# Mutations in an antibody Fv designed against a NERD domain-containing protein

The target is a NERD domain-containing protein from the PVC group of bacteria, and the sequence used may be a single domain of it. The binding site combines its N-terminal segment, nearby strands and loops, and the edges of helices, presenting both nonpolar and charged side chains. All structures and effects on binding described here are a model's plausible guesses, not measurements.

Target sequence: MPIPLKVEKQLFEFGDRWRSAFKYDGTDFYNKEAKRLGGEVKGKAESARAVDLIGLHEASGLWLLEAKDFRGHRSANKRRIQGEVALEVAVKVRDTVAALVGAARKPVTEFPAGKLMKAFERNRPVTVVLWLEDDTFRDEAKAKHQLSVLNNVLKTQLAWLNARTLVLSSAVPNRINDLVVSNLPGAGR

Starting Fv: VH: EVQLVESGGGLVQPGGSLRLSCAASGFSKDNGVITWVRQAPGKGLEWIGYIFLPVDIMYYASWAKSRSTISRDTSKNTVYLQMGSLRAEDMAVYYCARQIFQIRPGFDAWGQGTTVTVSS VL: AIRMTQSPSSFSASTGDRVTITCQASESISDKLSWYQQKPGKAPKLLIYYADELQSGVPSRFSGSGSGTDFTLTISSLQPEDFATYYCAQFRKKKVNNFVFGGGTKVEIK

This is the structural model for those sequences.
């Protein structure tokens, strides 16, 4: 049975080779403990950010996934699709990694915090995925180019983690075995 | 901790239907699955179907698919099993159980079951 | 569809005995197998998942082994509370029915 996880109007189905997969930003640990910084910085409330999904693959180790769907919101997301979204994801990954270290030091039962920490061992792979949808991705060649540009930014920002980075979209064929992404009703609106 | 309580069992006529409830505490945030399993008198365990939370996606055993519906009432933290066209072989104890695919891919919490008797 | 065959179907044992129960799948299920204990009139209880991982709160005298088609549940020293029926279940769903239980093995007191 695949593990179905929803992010906005998209469904991510994690197959048999995934030992664990969960909506990390929906956990009590994140929302009740890790999210709050407690107070304000420069007059603004601060909170730790989180990736959408965390997966543990039996062969390729730890995966951190962020999904963004800009379809139907063309002018509101122009700067983000051009580059800013990769920086946003990098911040979410940094904050998530810090929170997972904290989770491993507590009796967290919502997810396998100890196994996730072991997945950060030096010779174990870590993969970061930005799954991105945008109305400008109708031309496959242009989509592939823009995804590659974003991936270069993301890879640079995450060099400290030594992570493999993937920037993906339904508009460009990809080779993620045992992970299927599909639209739910209302996607792109 | 998660607790599961089934209800709605009882005597049903052949050709009738059943509607069972699984009342749960604490499962709406677990990113888990609620399943229905039955056991006929003197027989083994038989899987009926799952509902994945919170996305409400359902999967059924092939034998159950045409006559079974699993649903959820988010306001009551309750999962339902509705099954029609009942026969003598549907006489069983019906369990609901929780499975956390995220951590433990087995049924790690079970209700005590509710008995369905199909009159001959 | 994948069939799960348990053996023996029943047997008698004494407290302190080493007990071995086998489960065989009709085709490979990798390590996608769980073990359950059920006492009369009670719901099943999860013992082992992923063939050899012990569920929290389960005594260490229980262990599982196997991969592919052949799986074993072992009780190293049988206790009075271990007289029950034991079920294996496969959960490799990508090819066939999503979940299939074995027929069960009843462990009776001698």

Antibody residues carry the prefix H: (heavy chain) or L: (light chain) and are numbered sequentially along each chain. Residues without a prefix belong to the target. Each step mutates the baseline, the best design up to that point.

## Step 1: H:Tyr50Phe + H:Phe52Met

In CDR-H2, H:Tyr50 rests against Met1, and H:Phe52 against Met1 and Pro4. With both replaced, predicted affinity falls sharply, and the model cannot place the antibody reliably. Losing the tyrosine hydroxyl or the ring at position 52 may disturb the surface that receives the target's N-terminus, but the two effects cannot be separated.

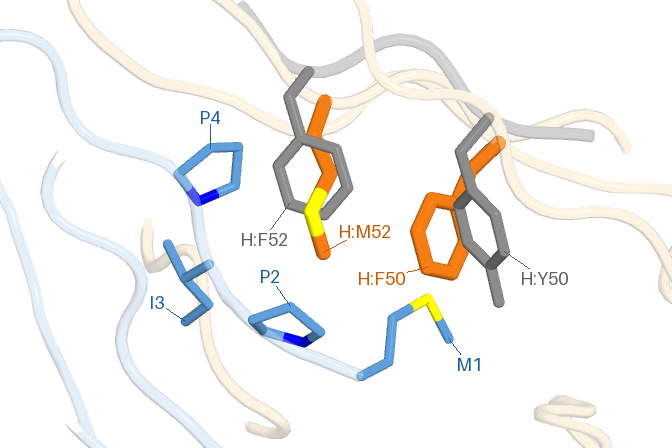
H:Tyr50Phe + H:Phe52Met near Met1, Pro2, Ile3 and Pro4, with old side chains in gray, new ones in orange and target residues in blue. Dashes in these pictures mark polar contacts in a single prediction; the text goes by what most predictions agree on, which may be fewer bonds.

## Step 2: H:Val55Thr

H:Val55, also in CDR-H2, touches Pro4 and Lys6. Predicted affinity is lower with threonine, and the baseline stands. The new residue meets Leu5 and Lys6 and hydrogen-bonds to Lys6 through its backbone, while H:Phe52 gains contact with Leu5. Contact between position 55 and Pro4 is lost, which suggests that a fully nonpolar side chain suits the proline ring better.

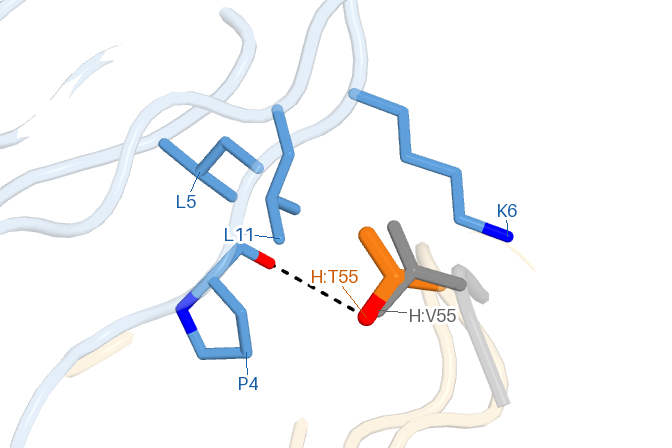
H:Val55Thr beside Pro4, Leu5, Lys6 and Leu11.

## Step 3: H:Met58Ala

H:Met58 lies in CDR-H2 and has no consistent contact with the target. Shortening it to alanine raises predicted affinity, and this variant becomes the baseline. Alanine does not reach the target either, although H:Ser28 gains a hydrogen bond to the backbone of Gly26. The effect is presumably indirect, and local contacts do not explain it.

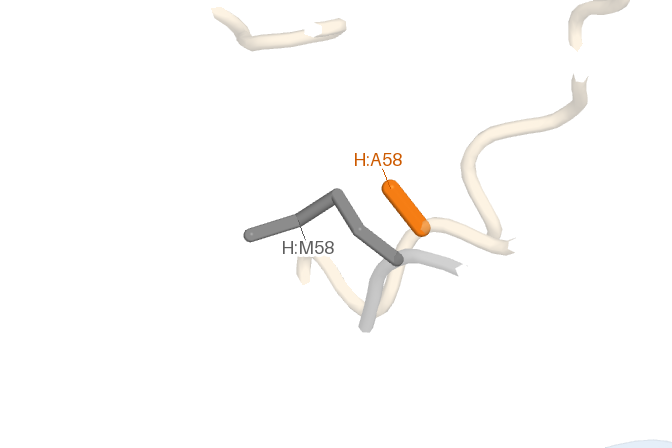
H:Met58Ala, with no target residue near enough to draw.

## Step 4: L:Asp31Ser

L:Asp31 in CDR-L1 forms a salt bridge with Arg19. The serine variant has much lower predicted affinity and is dropped. No dependable binding arrangement emerges for it. Serine is small and polar but uncharged, so the likely cause is the loss of the carboxylate that pairs with the arginine.

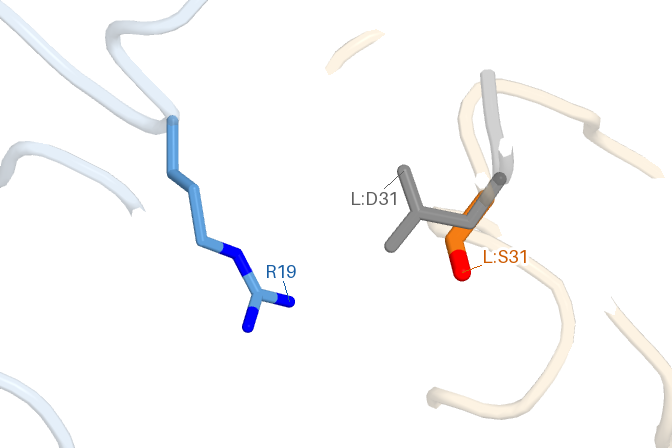
L:Asp31Ser next to Arg19.

## Step 5: H:Ile57Tyr + H:Tyr59Gln

In CDR-H2, H:Ile57 sits against Pro4 and Leu11, and H:Tyr59 against Met1. Predicted affinity falls steeply, so neither mutation is kept. Neither new residue holds a contact with the target, and the antibody appears to shift. H:Val55 trades Pro4 for Leu184, H:Phe101 reaches Pro4, and H:Ser28 and H:Asp30 leave Gly26. A bulkier residue at 57, a more polar one at 59, or both may spoil the nonpolar fit.

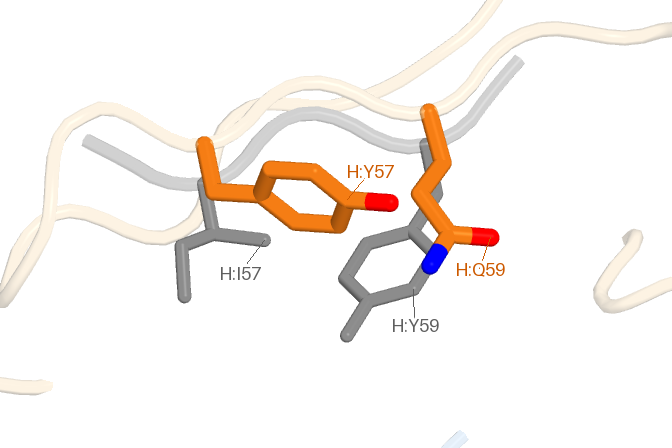
H:Ile57Tyr + H:Tyr59Gln, with the old binder superposed on the new pose and no target residue in drawing range.

## Step 6: L:Asp31Tyr

The aspartate paired with Arg19 is now exchanged for tyrosine. Predicted affinity is far lower, and the baseline is retained. The placement of the antibody is again uncertain. An aromatic ring can stack against arginine, but since neither serine nor tyrosine substitutes here, the negative charge is probably what matters.

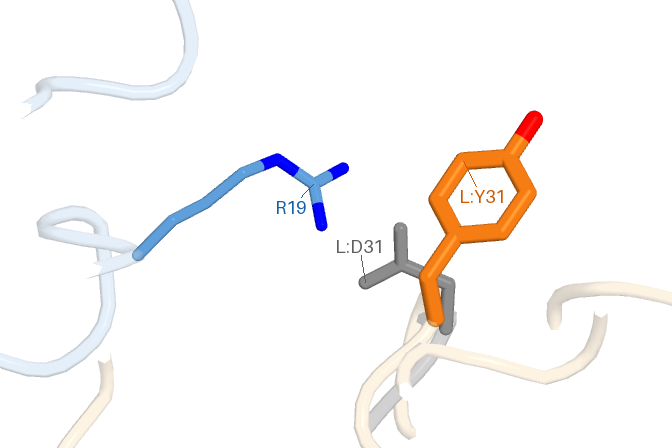
L:Asp31Tyr near Arg19, with the variant superposed on the earlier design's pose.

## Step 7: H:Arg104Leu + L:Lys93Arg

H:Arg104 in CDR-H3 hydrogen-bonds to the Met1 backbone and forms a salt bridge with Asp16, while L:Lys93 in CDR-L3 only grazes those same residues. Predicted affinity rises, and both mutations are carried forward.

H:Leu104 has no persistent target contact at this stage. L:Arg93 lies against Ile3 and Asp16, hydrogen-bonds to the backbones of Gly15 and Trp18, and uses its own backbone to bond with Met1 and Asp16. L:Lys94 gains contact with Asp16 and L:Asn98 with Met1, which H:Tyr50 no longer touches. Arginine's guanidinium group is well suited to bridging backbone carbonyls, and removing H:Arg104 may make room for it, although neither mutation is tested alone.

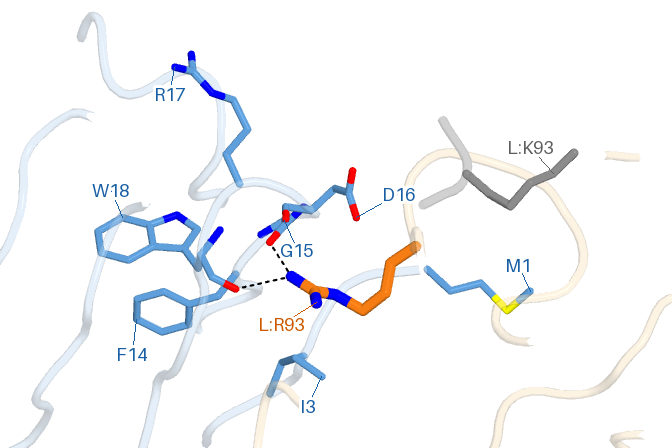
L:Lys93Arg among Met1, Ile3 and the stretch from Phe14 to Trp18, with the old binder superposed on the new pose.

## Step 8: H:Val33Arg + H:Ile100Leu

Neither H:Val33 in CDR-H1 nor H:Ile100 in CDR-H3 regularly touches the target. The double mutant has lower predicted affinity and is set aside. H:Arg33 finds no partner, and H:Leu100 merely brushes Thr109 and Glu110. A long, charged residue may fit poorly in place of valine, but the contacts give no clear cause.

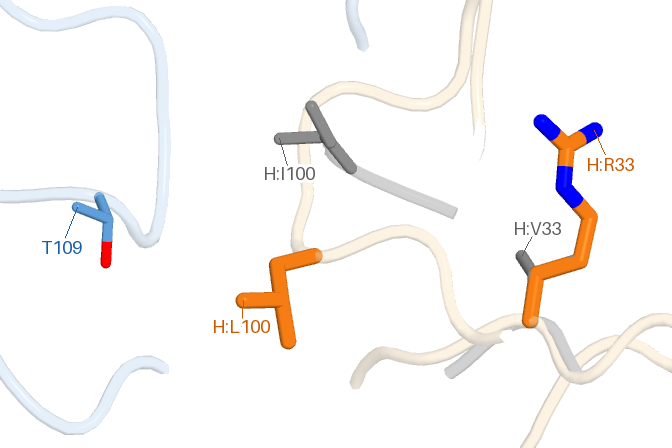
H:Val33Arg + H:Ile100Leu with Thr109, the old binder superposed on the new pose.

## Step 9: H:Ile100Leu + L:Val96Pro

H:Ile100 makes no lasting target contact, and L:Val96 in CDR-L3 has only a faint one with Met1. Predicted affinity is essentially unchanged, and the baseline stays. Leucine skims Thr109, while proline stands clear of the target. Both positions seem peripheral, and the tolerance of H:Leu100 here casts suspicion on H:Arg33 in step 8.

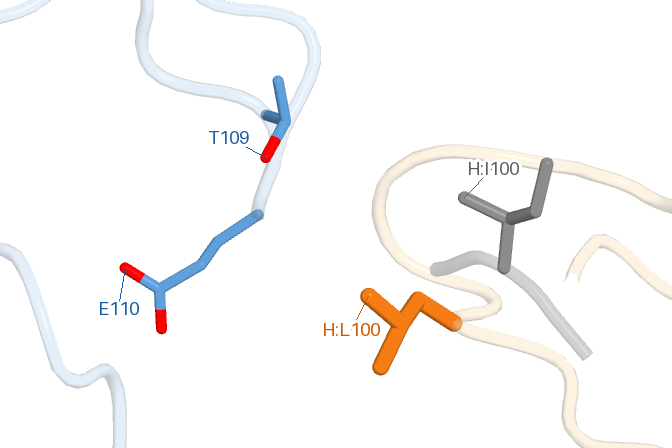
H:Ile100Leu near Thr109 and Glu110, with the old binder superposed on the new pose.

## Step 10: L:Lys94Arg + L:Asn97Asp

In CDR-L3, L:Lys94 leans on Asp16, whereas L:Asn97 does not engage the target. The pair leaves predicted affinity about level and is not adopted. L:Arg94 exchanges the Asp16 contact for a hydrogen bond between its backbone and that of Met1, and L:Asp97 remains unengaged. The gained and lost contacts may roughly cancel.

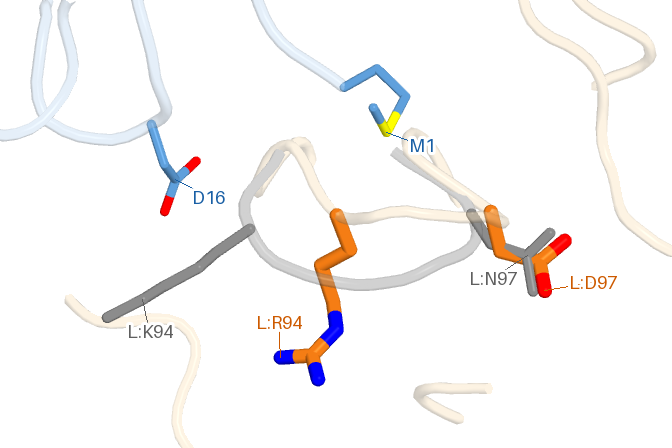
L:Lys94Arg + L:Asn97Asp with Met1 and Asp16.

## Step 11: L:Lys32Asp + L:Lys94Gln

L:Lys32 in CDR-L1 contacts Asp16 and forms a salt bridge with Glu58, and L:Lys94 also touches Asp16. Predicted affinity is higher with the two replacements, which enter the baseline.

L:Asp32 forms a salt bridge with Arg19, and L:Gln94 makes a backbone-to-backbone hydrogen bond with Met1. L:Asp31 takes over from L:Glu53 as the partner of Lys115, and L:Tyr50 leaves Arg19. H:Trp47 gains contact with Met1, and H:Phe101 with Thr109. In the starting design, L:Lys32 sits close to the like-charged Arg19, so reversing its charge is a plausible source of the gain. The similar Met1 bond in step 10 brings no net benefit, which fits this reading without proving it.

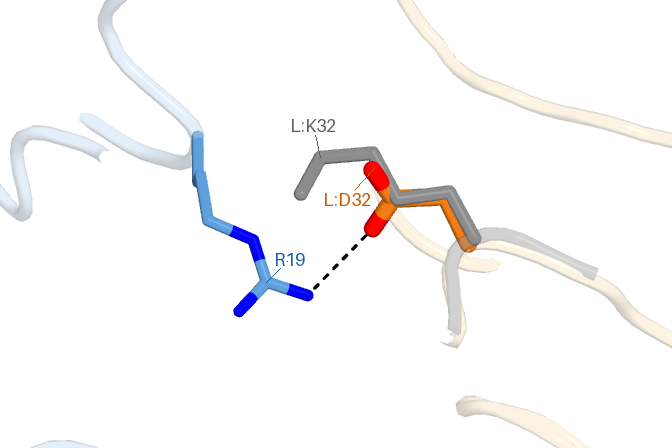
L:Lys32Asp beside Arg19, with the old binder superposed on the new pose.

## Step 12: H:Phe52His + H:Ile57Thr

H:Phe52 now covers Ile3 and Pro4, and H:Ile57 contacts Pro4 and Leu11. A large fall in predicted affinity follows, and the pair is discarded. Histidine keeps only Pro4, and threonine loses touch with the target. H:Trp47 leaves Met1, and H:Tyr59 leaves Pro2 and Pro4. New contacts with Ile3, Ser20 and Phe22 elsewhere evidently do not compensate. Both replacements are more polar, which probably suits this hydrophobic patch poorly.

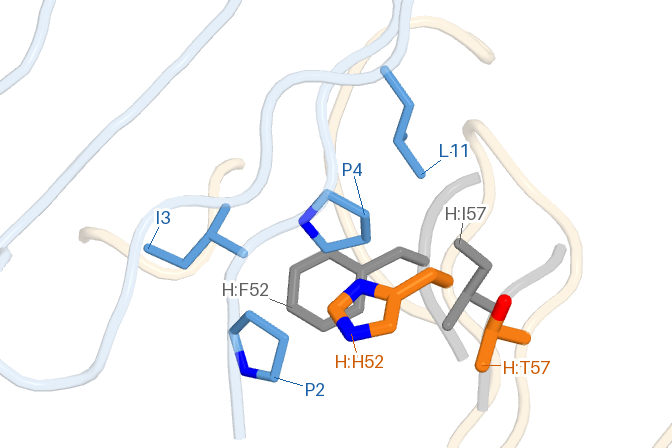
H:Phe52His + H:Ile57Thr around Pro2, Ile3, Pro4 and Leu11.

## Step 13: H:Gln102Ala

H:Gln102 in CDR-H3 lightly touches Ala21 and Phe22. With alanine, predicted affinity holds roughly steady, and the baseline keeps glutamine. The new side chain grazes Ile3 and Ala21. H:Tyr59 gains a hydrogen bond to the Pro2 backbone but loses Pro4, and H:Ile57 loses Leu11. The glutamine side chain appears to contribute little.

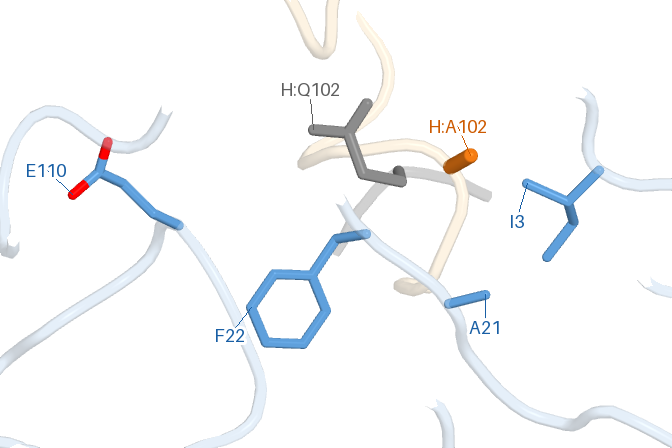
H:Gln102Ala with Ile3, Ala21, Phe22 and Glu110.

## Step 14: H:Val33Arg + L:Gln94Arg

H:Val33 has no regular target contact, while the backbone of L:Gln94 bonds to that of Met1. Predicted affinity falls, leaving the baseline in place. H:Arg33 just reaches Ile3. L:Arg94 gives up the Met1 bond and forms a salt bridge with Glu58, as does L:Arg93, but it also approaches the like-charged Arg17. That repulsion may contribute. However, L:Arg94 is tolerated in step 10, and both variants carrying H:Arg33 have lower predicted affinity, so position 33 is also suspect.

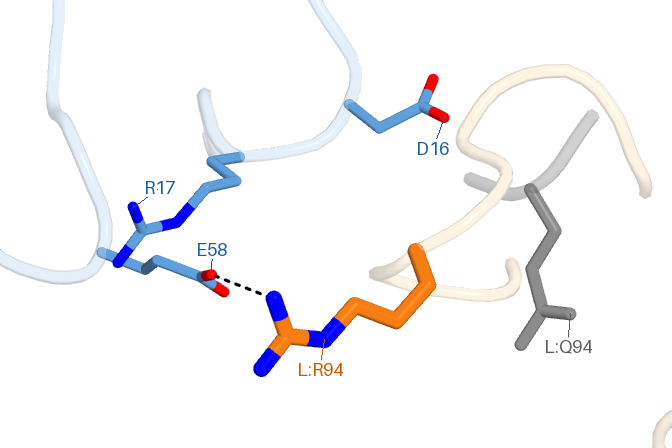
L:Gln94Arg near Asp16, Arg17 and Glu58, with the old binder superposed on the new pose.

## The final design

The best design is the baseline from step 11, carrying H:Met58Ala + H:Arg104Leu + L:Lys32Asp + L:Lys93Arg + L:Lys94Gln. Its predicted affinity is far higher than that of the starting Fv, and its interface is modelled with confidence.

Final Fv: VH: EVQLVESGGGLVQPGGSLRLSCAASGFSKDNGVITWVRQAPGKGLEWIGYIFLPVDIAYYASWAKSRSTISRDTSKNTVYLQMGSLRAEDMAVYYCARQIFQILPGFDAWGQGTTVTVSS VL: AIRMTQSPSSFSASTGDRVTITCQASESISDDLSWYQQKPGKAPKLLIYYADELQSGVPSRFSGSGSGTDFTLTISSLQPEDFATYYCAQFRRQKVNNFVFGGGTKVEIK

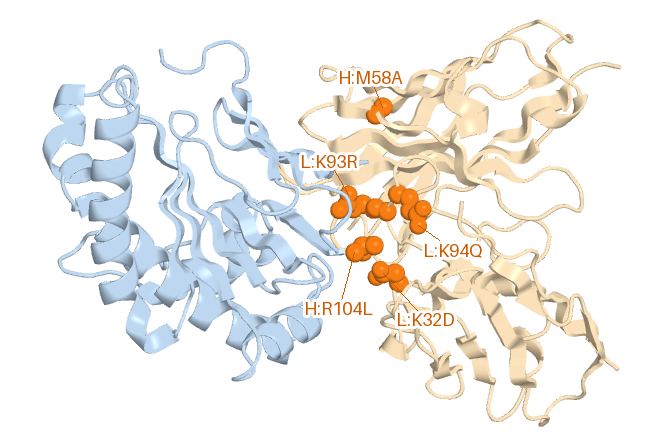
The whole final complex, with the target in pale blue, the binder in pale orange and side chains that differ from the start as orange spheres.

## What the predictions favor against this target

The predictions favor a nonpolar surface against the target's N-terminal segment, supplied by H:Trp47, H:Phe52, H:Val55, H:Ile57 and H:Tyr59. They also favor acidic side chains at L:31 and L:32 facing Arg19, with L:Asp31 reaching Lys115 as well. At L:93, arginine bonds to the backbones of Met1, Gly15 and Trp18, alongside the backbone bond from L:Gln94 to Met1.

Hydrophobic CDR-H3 residues extend the modelled interface: H:Phe101 lies along Thr109 to Pro112, H:Ile103 meets Ile3, and H:Leu104 meets Arg19 and Ser20. Polar CDR-H1 residues engage Lys23 and Gly26. Of these positions, only H:104 is varied, so their importance is largely inferred from structure.

The changes to avoid are removing the charge at L:31, making the CDR-H2 contact surface more polar or replacing its aromatic residues, and probably placing arginine at H:33.